The starting design was an antibody Fv directed at a DUF1476 family protein from Tropicimonas.

Target: MSLNDFNQAAHLERSKMALFKHRQKSIEAKFARDEELEFQVRIRSLRFVASWAALLKGDPENGVDRLVERLIREHMRAPGDDSAIAILQEHLGDLADESLLRRKLDEFLQDARAVVLYDKAG

Starting design: VH: EVHLVESGGGLVQPGRSLRLSCAASGFTLEFYDIHWVRQAPGKGLEWVSDISDFSEGTGYADSVKGRFTVSRDNAKNSLYLQMNSLRGEDTAIYYCAKESYGAYFFLPYALDVWGQGTTVTVSS VL: DIQMTQSPILLSASVGDRVTITCRASQSIGLSVNWYQQRTNGSPRLLIYASSNLASGVPSRFSGSGSGTDFTLTINSLQPDDEADYYCQQRSGRRRLTFGAGTRLEIK

The two are predicted to dock like this:
Amino acid sequence: MSLNDFNQAAHLERSKMALFKHRQKSIEAKFARDEELEFQVRIRSLRFVASWAALLKGDPENGVDRLVERLIREHMRAPGDDSAIAILQEHLGDLADESLLRRKLDEFLQDARAVVLYDKAG
Amino acid sequence: EVHLVESGGGLVQPGRSLRLSCAASGFTLEFYDIHWVRQAPGKGLEWVSDISDFSEGTGYADSVKGRFTVSRDNAKNSLYLQMNSLRGEDTAIYYCAKESYGAYFFLPYALDVWGQGTTVTVSS
Amino acid sequence: DIQMTQSPILLSASVGDRVTITCRASQSIGLSVNWYQQRTNGSPRLLIYASSNLASGVPSRFSGSGSGTDFTLTINSLQPDDEADYYCQQRSGRRRLTFGAGTRLEIK
């Protein structure tokens, strides 16, 4: 799958998920302060950003698991964006600056929240 | 290098129990959905059970629900399938398989690492 | 649950041939189809994920296509090592995996 194909599929799916925006906010209120939910959302977002980083760098798809494990392990040790940014900077080098990485982490966190909440509504 | 190794198969009589193990090396088992898939002699692949990452849930095929239990021991980086009330139709090679995390939310997960399997024979 | 109907059950072809194996889902599953190869006495091996994406280390003569309900695995320029059983698998929704019945590919 090319990066353009990834971006088109992501755009299409985000458009579909926008149909649930009102329902999503109602469900978020029900699950506010749910530590298990926030953990699931964060873990899912790290998988999305790792997949995107592997695609951007041209890594084979089966190679992304090592990046995912490193991101998850560091998040469990030191929660927050800074550890993820450091790992992604090391992996991507000049392919992405910190501003891009922070934007992508936020975008993928929103995507992950939508997916996790959608699964709970089903 | 990543590996899954199944063990614990053997010959057992109907109605008896058997416990299969799946040992992982080269990756942290807890971070992935792991599946049991079986294959009866001369037949196709049949999904049996899964356990989700961080033990958030388990699933079972209807043919084994109530008789089989999947569990995970994170300290040993191992997965187990407890098989009770075994029947002749449970005779199969049993594989454990790891889901890939190369998927985005619009891509399905795939079983990218498989063990070599362990054989269970249920016979009088 | 989603049923996967795979055809043909048995396929015989020669080295160099182009072969096609099909899989039909009982309902629309988007791109949620994976394909596996299993050689005699071997374990399953992932070939194609998400309908059309080659898994790492899989030769480019393998390709996949389809969306919705109809999916195709194509092998171009068949090689002797391609003699195997082939399975489609759906992964639509949570924890519900379903395999096709399989296609045995024999090389003449």
């Amino acid at each position: 799958m090319s990066l353009n194909d990834f971006n088109q599929a992501a755009h299409l799916e985000r458009s579909k998920m926008a149909l649930f925006k009102h329902r999503q906010k109602s469900i978020e209120a029900k699950f506010a302060r749910d530590e298990e939910l926030e953990f699931q959302v964060r873990i899912r977002s790290l998988r999305f950003v790792a997949s995107w980083a592997a695609l951007l760098k041209g890594d084979p798809e089966n190679g992304v698991d090592r990046l995912v494990e490193r991101l998850i392990r560091e998040h469990m040790r030191a929660p927050g964006d800074d550890s993820a940014i450091a790992i992604l900077q090391e992996h991507l080098g000049d392919l992405a600056d910190e501003s891009l990485l922070r934007r992508k982490l936020d975008e993928f966190l929103q995507d992950a929240r939508a997916v996790v909440l959608y699964d709970k509504a089903g | 290098e990543v590996h899954l190794v199944e063990s614990g198969g053997g010959l057992v009589q109907p109605g008896r129990s058997l416990r299969l193990s799946c040992a992982a090396s080269g990756f942290t088992l807890e971070f992935y959905d792991i599946h049991w898939v079986r294959q009866a002699p001369g037949k196709g692949l049949e999904w049996v059970s899964d356990i989700s990452d961080f033990s958030e849930g388990t699933g079972y095929a209807d043919s084994v629900k109530g008789r089989f239990t999947v569990s995970r021991d994170n300290a040993k980086n191992s997965l187990y399938l407890q098989m009770n009330s075994l029947r002749g139709e449970d005779t199969a090679i049993y594989y454990c398989a790891k889901e890939s995390y190369g998927a985005y939310f619009f891509l399905p997960y795939a079983l990218d690492v498989w063990g070599q399997g362990t054989t269970v024979t249920v016979s009088s | 649950d989603i049923q996967m109907t795979q055809s043909p059950i048995l396929l015989s072809a020669s080295v160099g041939d182009r072969v096609t194996i099909t899989c039909r889902a009982s309902q629309s599953i988007g791109l949620s189809v994976n394909w596996y190869q299993q050689r005699t006495n071997g374990s399953p091996r992932l070939l194609i994920y998400a309908s059309s994406n080659l898994a790492s280390g899989v030769p480019s003569r393998f390709s996949g296509s389809g969306s919705g309900t109809d999916f195709t695995l194509t092998i171009n320029s068949l090689q002797p090592d391609d003699e195997a059983d082939y399975y489609c698998q759906q992964r639509s929704g949570r924890r519900r995996l379903t395999f096709g019945a399989g296609t045995r590919l024999e090389i003449k």

Numbering runs sequentially along each chain; binder residues are marked heavy or light, and unmarked residues are the target's. All structures and effects on binding came from computation rather than experiment.

The heavy chain made most of the contacts. In CDR-H1, heavy T28 and heavy Y32 hydrogen-bonded to E69, while heavy F31 lay against E69, I72 and R73. In CDR-H2, heavy D53 formed a salt bridge with R47 and heavy F54 covered F39 and I43. In CDR-H3, heavy K98 paired with D65, and aromatic side chains reached F6, A10, R47, F48 and V68. Light Y49 rested against E61.

## Mutant 1

The heavy D53M + light R94A mutant's predicted binding paralleled that of the starting sequence, which remained the parent. In CDR-H2, methionine exchanged the R47 salt bridge for packing against I43 and R47, while the CDR-L3 arginine had only grazed D119. The new packing may have offset the lost charge pair and several hydrogen bonds lost elsewhere.

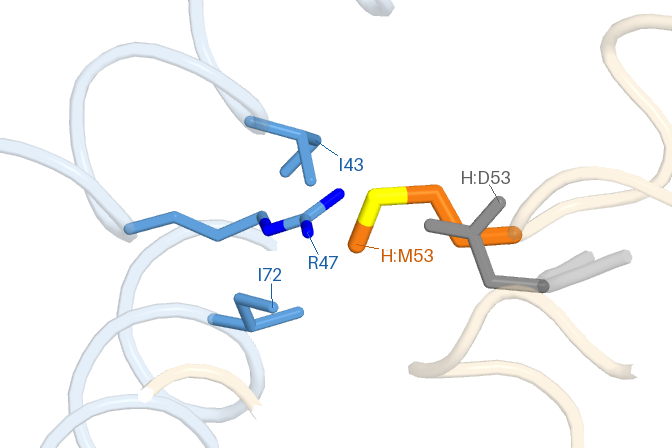
Heavy D53M near I43, R47 and I72, with the old side chain gray, the new one orange and target residues blue. Dashes in these pictures mark polar contacts in a single prediction; the description keeps to bonds found in a majority of the models.

## Mutant 2

When heavy G102Y + heavy Y104E was introduced into CDR-H3, predicted binding weakened, and the parent sequence was kept. The new tyrosine gained packing and a hydrogen bond at E61, but the glutamate lost the old ring's contact with F6. A charge may have suited that nonpolar neighbor poorly, though neither substitution was tested alone.

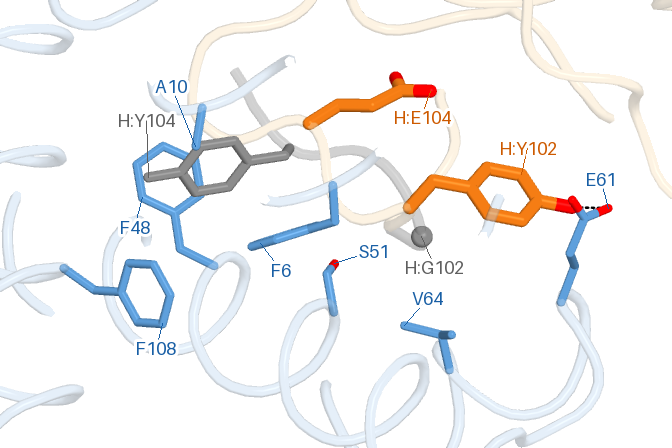
Heavy Y104E and heavy G102Y among F6, F48, S51 and E61.

## Mutant 3

Heavy F27V + heavy Y104D was predicted to reduce affinity and was dropped. Heavy F27, in CDR-H1, had only brushed E69, whereas heavy Y104 had rested on F6. The mutant could not be placed reliably, so contacts could not explain the result, although an acid at heavy 104 had again accompanied a decline.

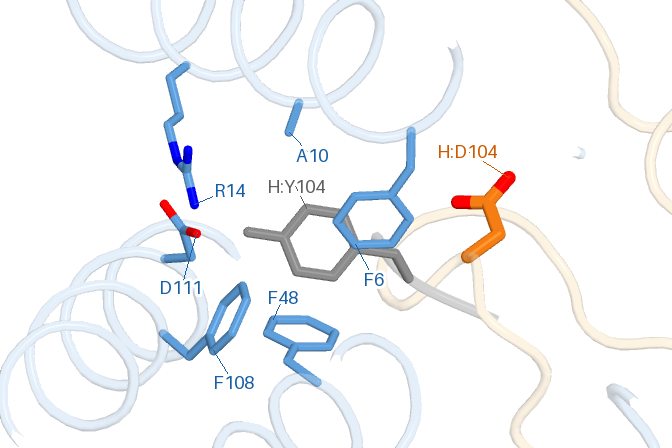
Heavy Y104D laid onto the parent's pose, near F6, A10, R14 and F48.

## Mutant 4

The heavy Y101T mutant outperformed the parent sequence in predicted binding and replaced it. The CDR-H3 tyrosine had hydrogen-bonded to R47 and lain against R47 and V68. Threonine kept that packing, added V64, and hydrogen-bonded to D65 through both side chain and backbone. Its compact shape, offering a methyl and a hydroxyl, probably fitted this mixed surface better.

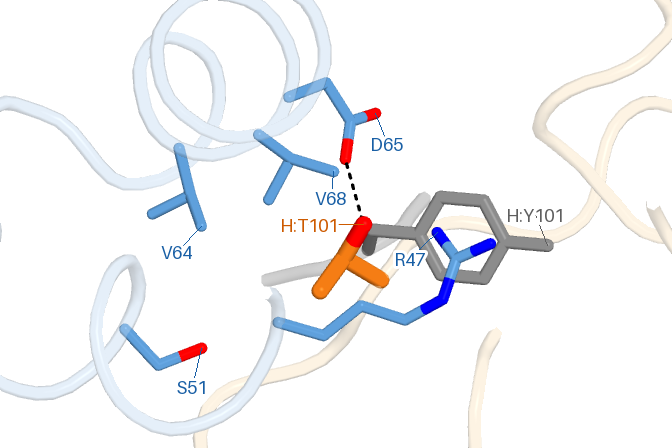
Heavy Y101T beside R47, V64, D65 and V68.

## Mutant 5

Introducing heavy A103Q left predicted binding essentially unchanged, so the parent sequence stood. This CDR-H3 position traded a backbone hydrogen bond to S51 for a bond to the D59 backbone and contact with E61. Heavy E56 also lost its bond to Q40, and the gains and losses apparently balanced.

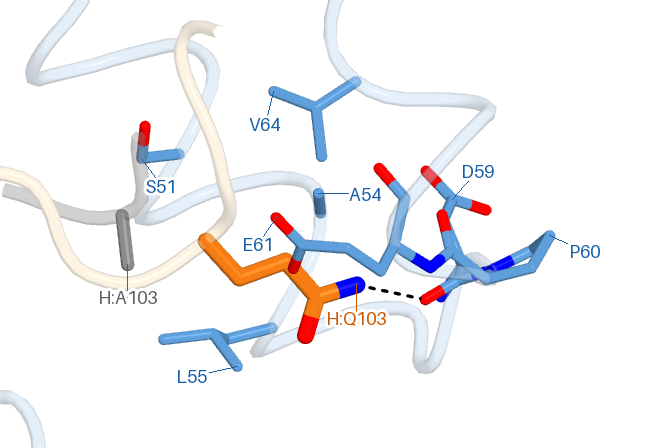
Heavy A103Q near S51, D59 and E61.

## Mutant 6

Heavy T101E + heavy F105P, both in CDR-H3, was predicted to reduce affinity sharply and was discarded. Glutamate gained a salt bridge with R47 but gave up the bonds to D65 and brought a negative charge beside that aspartate. Proline touched F6 and F48 but lost the phenylalanine's reach to E13, D111 and V115, and may have distorted the loop. Either substitution could have been responsible.

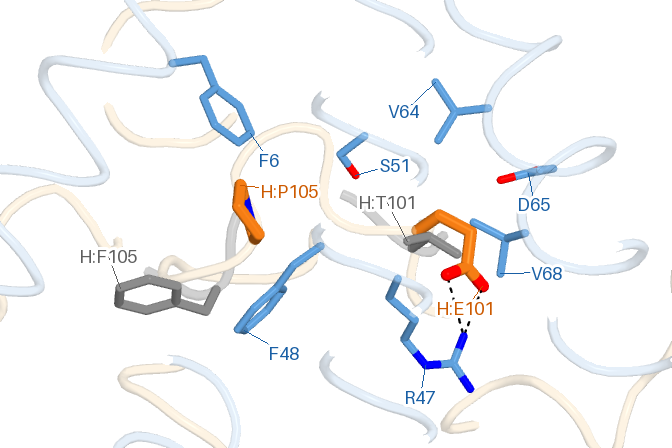
Heavy T101E and heavy F105P among F6, R47, F48 and D65.

## Mutant 7

The heavy F106Y + light L54M mutant matched the parent sequence in modelled binding and was not adopted. The CDR-H3 tyrosine kept contact with A10 and E13 and added hydrogen bonds to R14 and D111; the CDR-L2 methionine came only within grazing distance of E61. The new bonds may merely have replaced bonds to water.

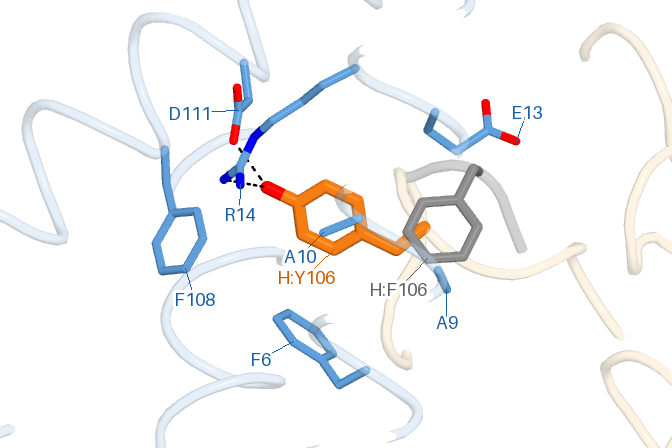
Heavy F106Y near A10, E13, R14 and D111.

## Mutant 8

With heavy E56S + heavy P108S, predicted binding improved, and both substitutions entered the parent sequence. The CDR-H2 serine stayed against Q40 without the glutamate's hydrogen bond. Heavy 108, in CDR-H3, made no lasting contact in either form, but neighboring heavy L107 moved from M1 to E13. The contacts did not explain the gain; removing a charge near E36 or relaxing the loop were possible causes.

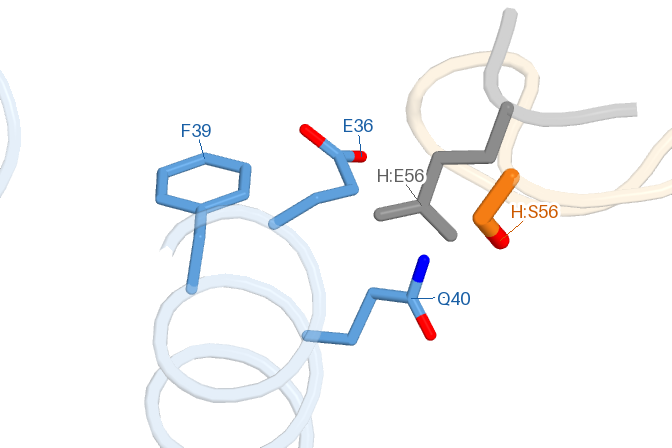
Heavy E56S beside E36, F39 and Q40.

## Mutant 9

Heavy Y32H + light R94W was predicted to cause a large loss of affinity and was rejected. In CDR-H1, histidine still bonded to E69 but lost the tyrosine's packing against D65 and E69 and its bond to the D65 backbone. In CDR-L3, tryptophan lay against Y118 and D119, giving up a salt bridge that the arginine made with D119 in this parent. Both losses could have contributed.

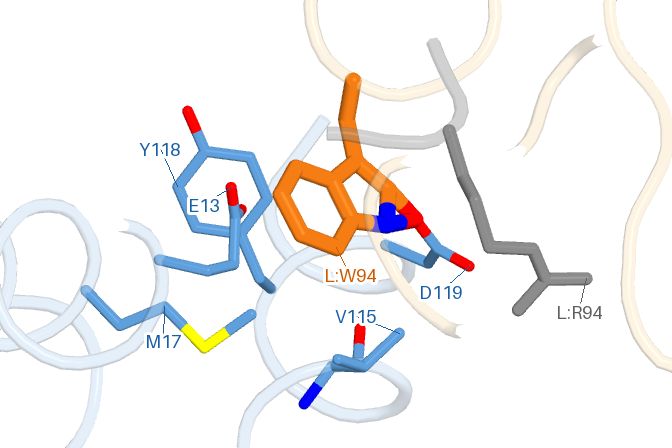
Light R94W near V115, Y118 and D119, with the parent laid onto the mutant's pose.

## Mutant 10

The heavy S56R + heavy F105N mutant underperformed the parent sequence in predicted binding and was set aside. Arginine met Q40 much as serine had. Asparagine, however, lost hold of the aromatic cluster of F6, F48 and F108, which made the small polar replacement at heavy 105 the likelier cause.

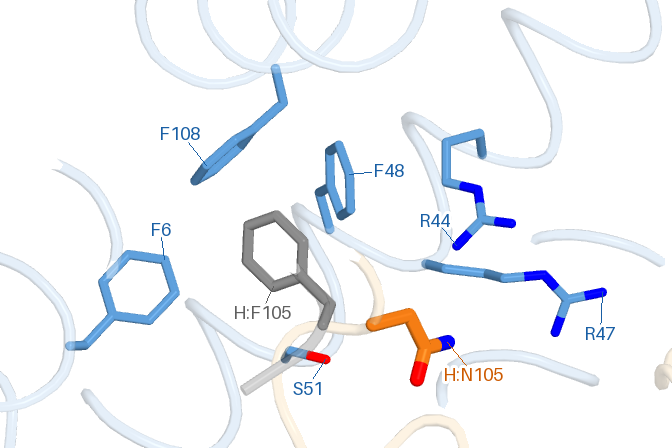
Heavy F105N near F6, F48 and F108.

## Mutant 11

When heavy G102I + light N53R was introduced, predicted binding improved greatly, and this mutant became the parent sequence. Glycine had offered only a backbone bond to S51; isoleucine placed a nonpolar side chain against S51, L55 and E61. The CDR-L2 arginine merely skimmed L55. Elsewhere, heavy T101 left R47 and V68 and took over the S51 bond, while heavy D33 and heavy D53 gained salt bridges with R44. The isoleucine was the more plausible contributor, though it was not isolated.

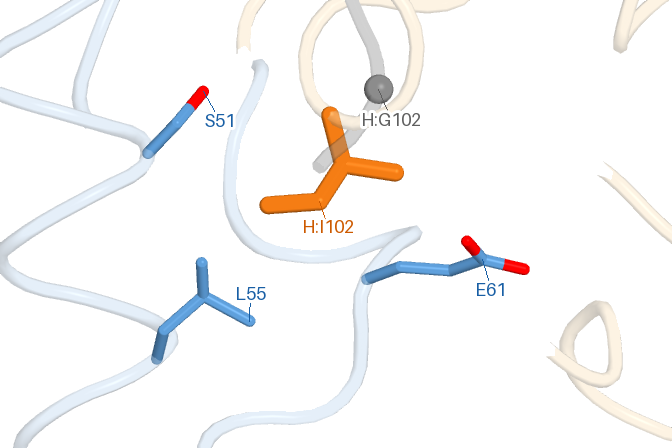
Heavy G102I against S51, L55 and E61.

## Mutant 12

Heavy S52E + heavy T101G was predicted to lower affinity and was not kept. The CDR-H2 serine had lightly touched R44, and glutamate found no stable partner. Glycine bonded to D65 through its backbone but lost threonine's side-chain bond, its V64 packing and the S51 bond. The pose shifted and the R44 salt bridges disappeared, suggesting that threonine had helped to seat the loop.

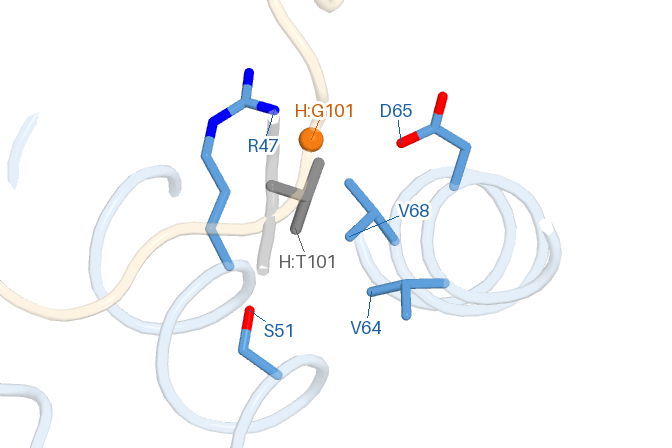
Heavy T101G near S51, V64 and D65.

## Mutant 13

The heavy F31G + heavy F105M mutant fell below the parent sequence in predicted binding and was discarded. Glycine removed the CDR-H1 ring from E69, I72 and R73 and lost the backbone bond to R47. Methionine retained much of the aromatic cluster and added A10, but no longer reached W52 or L55. Reduced packing at either site could have explained the decline.

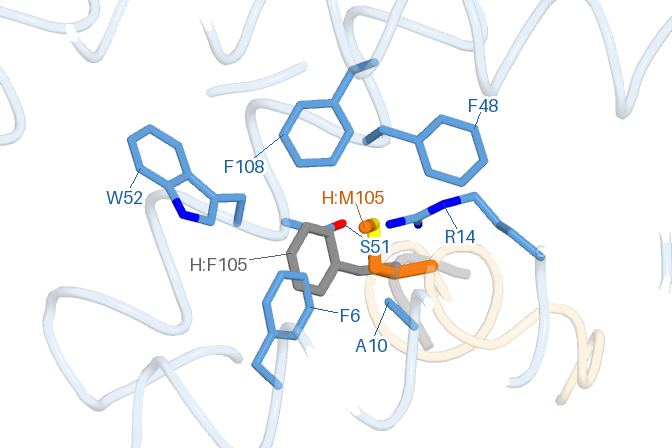
Heavy F105M among F6, F48, W52 and F108.

## Mutant 14

Introducing heavy F106K + heavy Y109V into CDR-H3 weakened predicted binding, so the parent sequence was retained. Heavy F106 had lain against F6 and L55 in this parent, whereas lysine only grazed L55. Valine lost the tyrosine's faint contact with V115 and D119. Replacing a ring with a charge beside nonpolar residues was probably the greater cost.

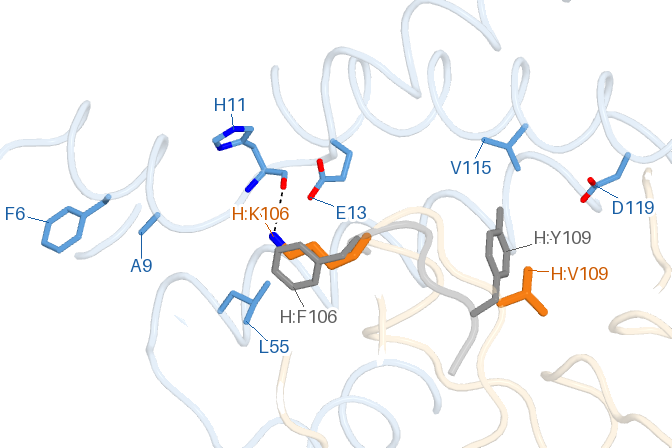
Heavy F106K and heavy Y109V near F6, L55, V115 and D119.

## The resulting design

The best design was mutant 11, carrying heavy E56S + heavy Y101T + heavy G102I + heavy P108S + light N53R. Its predicted binding was far better than the starting design's, and its interface was modelled with confidence.

Final design: VH: EVHLVESGGGLVQPGRSLRLSCAASGFTLEFYDIHWVRQAPGKGLEWVSDISDFSSGTGYADSVKGRFTVSRDNAKNSLYLQMNSLRGEDTAIYYCAKESTIAYFFLSYALDVWGQGTTVTVSS VL: DIQMTQSPILLSASVGDRVTITCRASQSIGLSVNWYQQRTNGSPRLLIYASSRLASGVPSRFSGSGSGTDFTLTINSLQPDDEADYYCQQRSGRRRLTFGAGTRLEIK

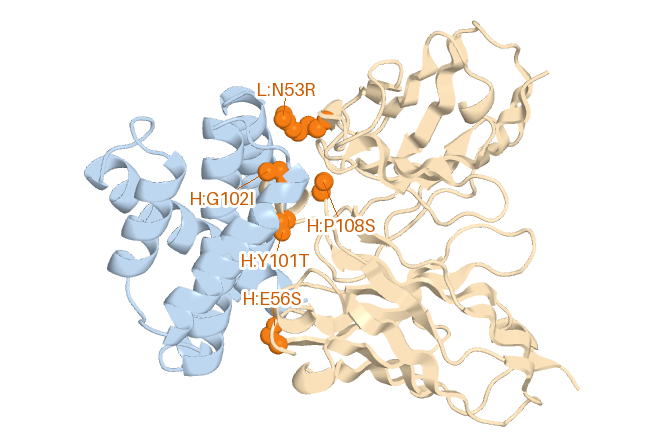
The final complex, with the target pale blue, the binder pale orange and the side chains that differ from the start as orange spheres.

## What the predictions favored

The predictions favored a largely nonpolar CDR-H3 over the surface formed by F6, F48, W52, L55, F108 and V115, with aromatic rings at heavy 104, 105 and 106 and isoleucine at heavy 102. At heavy 101 they favored threonine, small enough to fit beside V64 while bonding to D65; this was the only gain traced to a single substitution.

Around that core, the favored design kept heavy F31 against I72 and R73, heavy Y32 along D65 and E69, and heavy F54 over F39 and I43, with a small serine at heavy 56 facing Q40. Complementary charges completed the site: heavy D33 and heavy D53 met R44 and R47, heavy K98 met D65, and light R91 met D119. An early mutant did tolerate methionine at heavy 53.

The changes to avoid, all seen within paired substitutions, were acids at heavy 101 or 104, glycine at heavy 31 or 101, histidine at heavy 32 together with tryptophan at light 94, and loss of the ring at heavy 105 or 106. Extra hydrogen bonds or salt bridges did not reliably improve predicted binding, particularly when they came at the expense of close packing.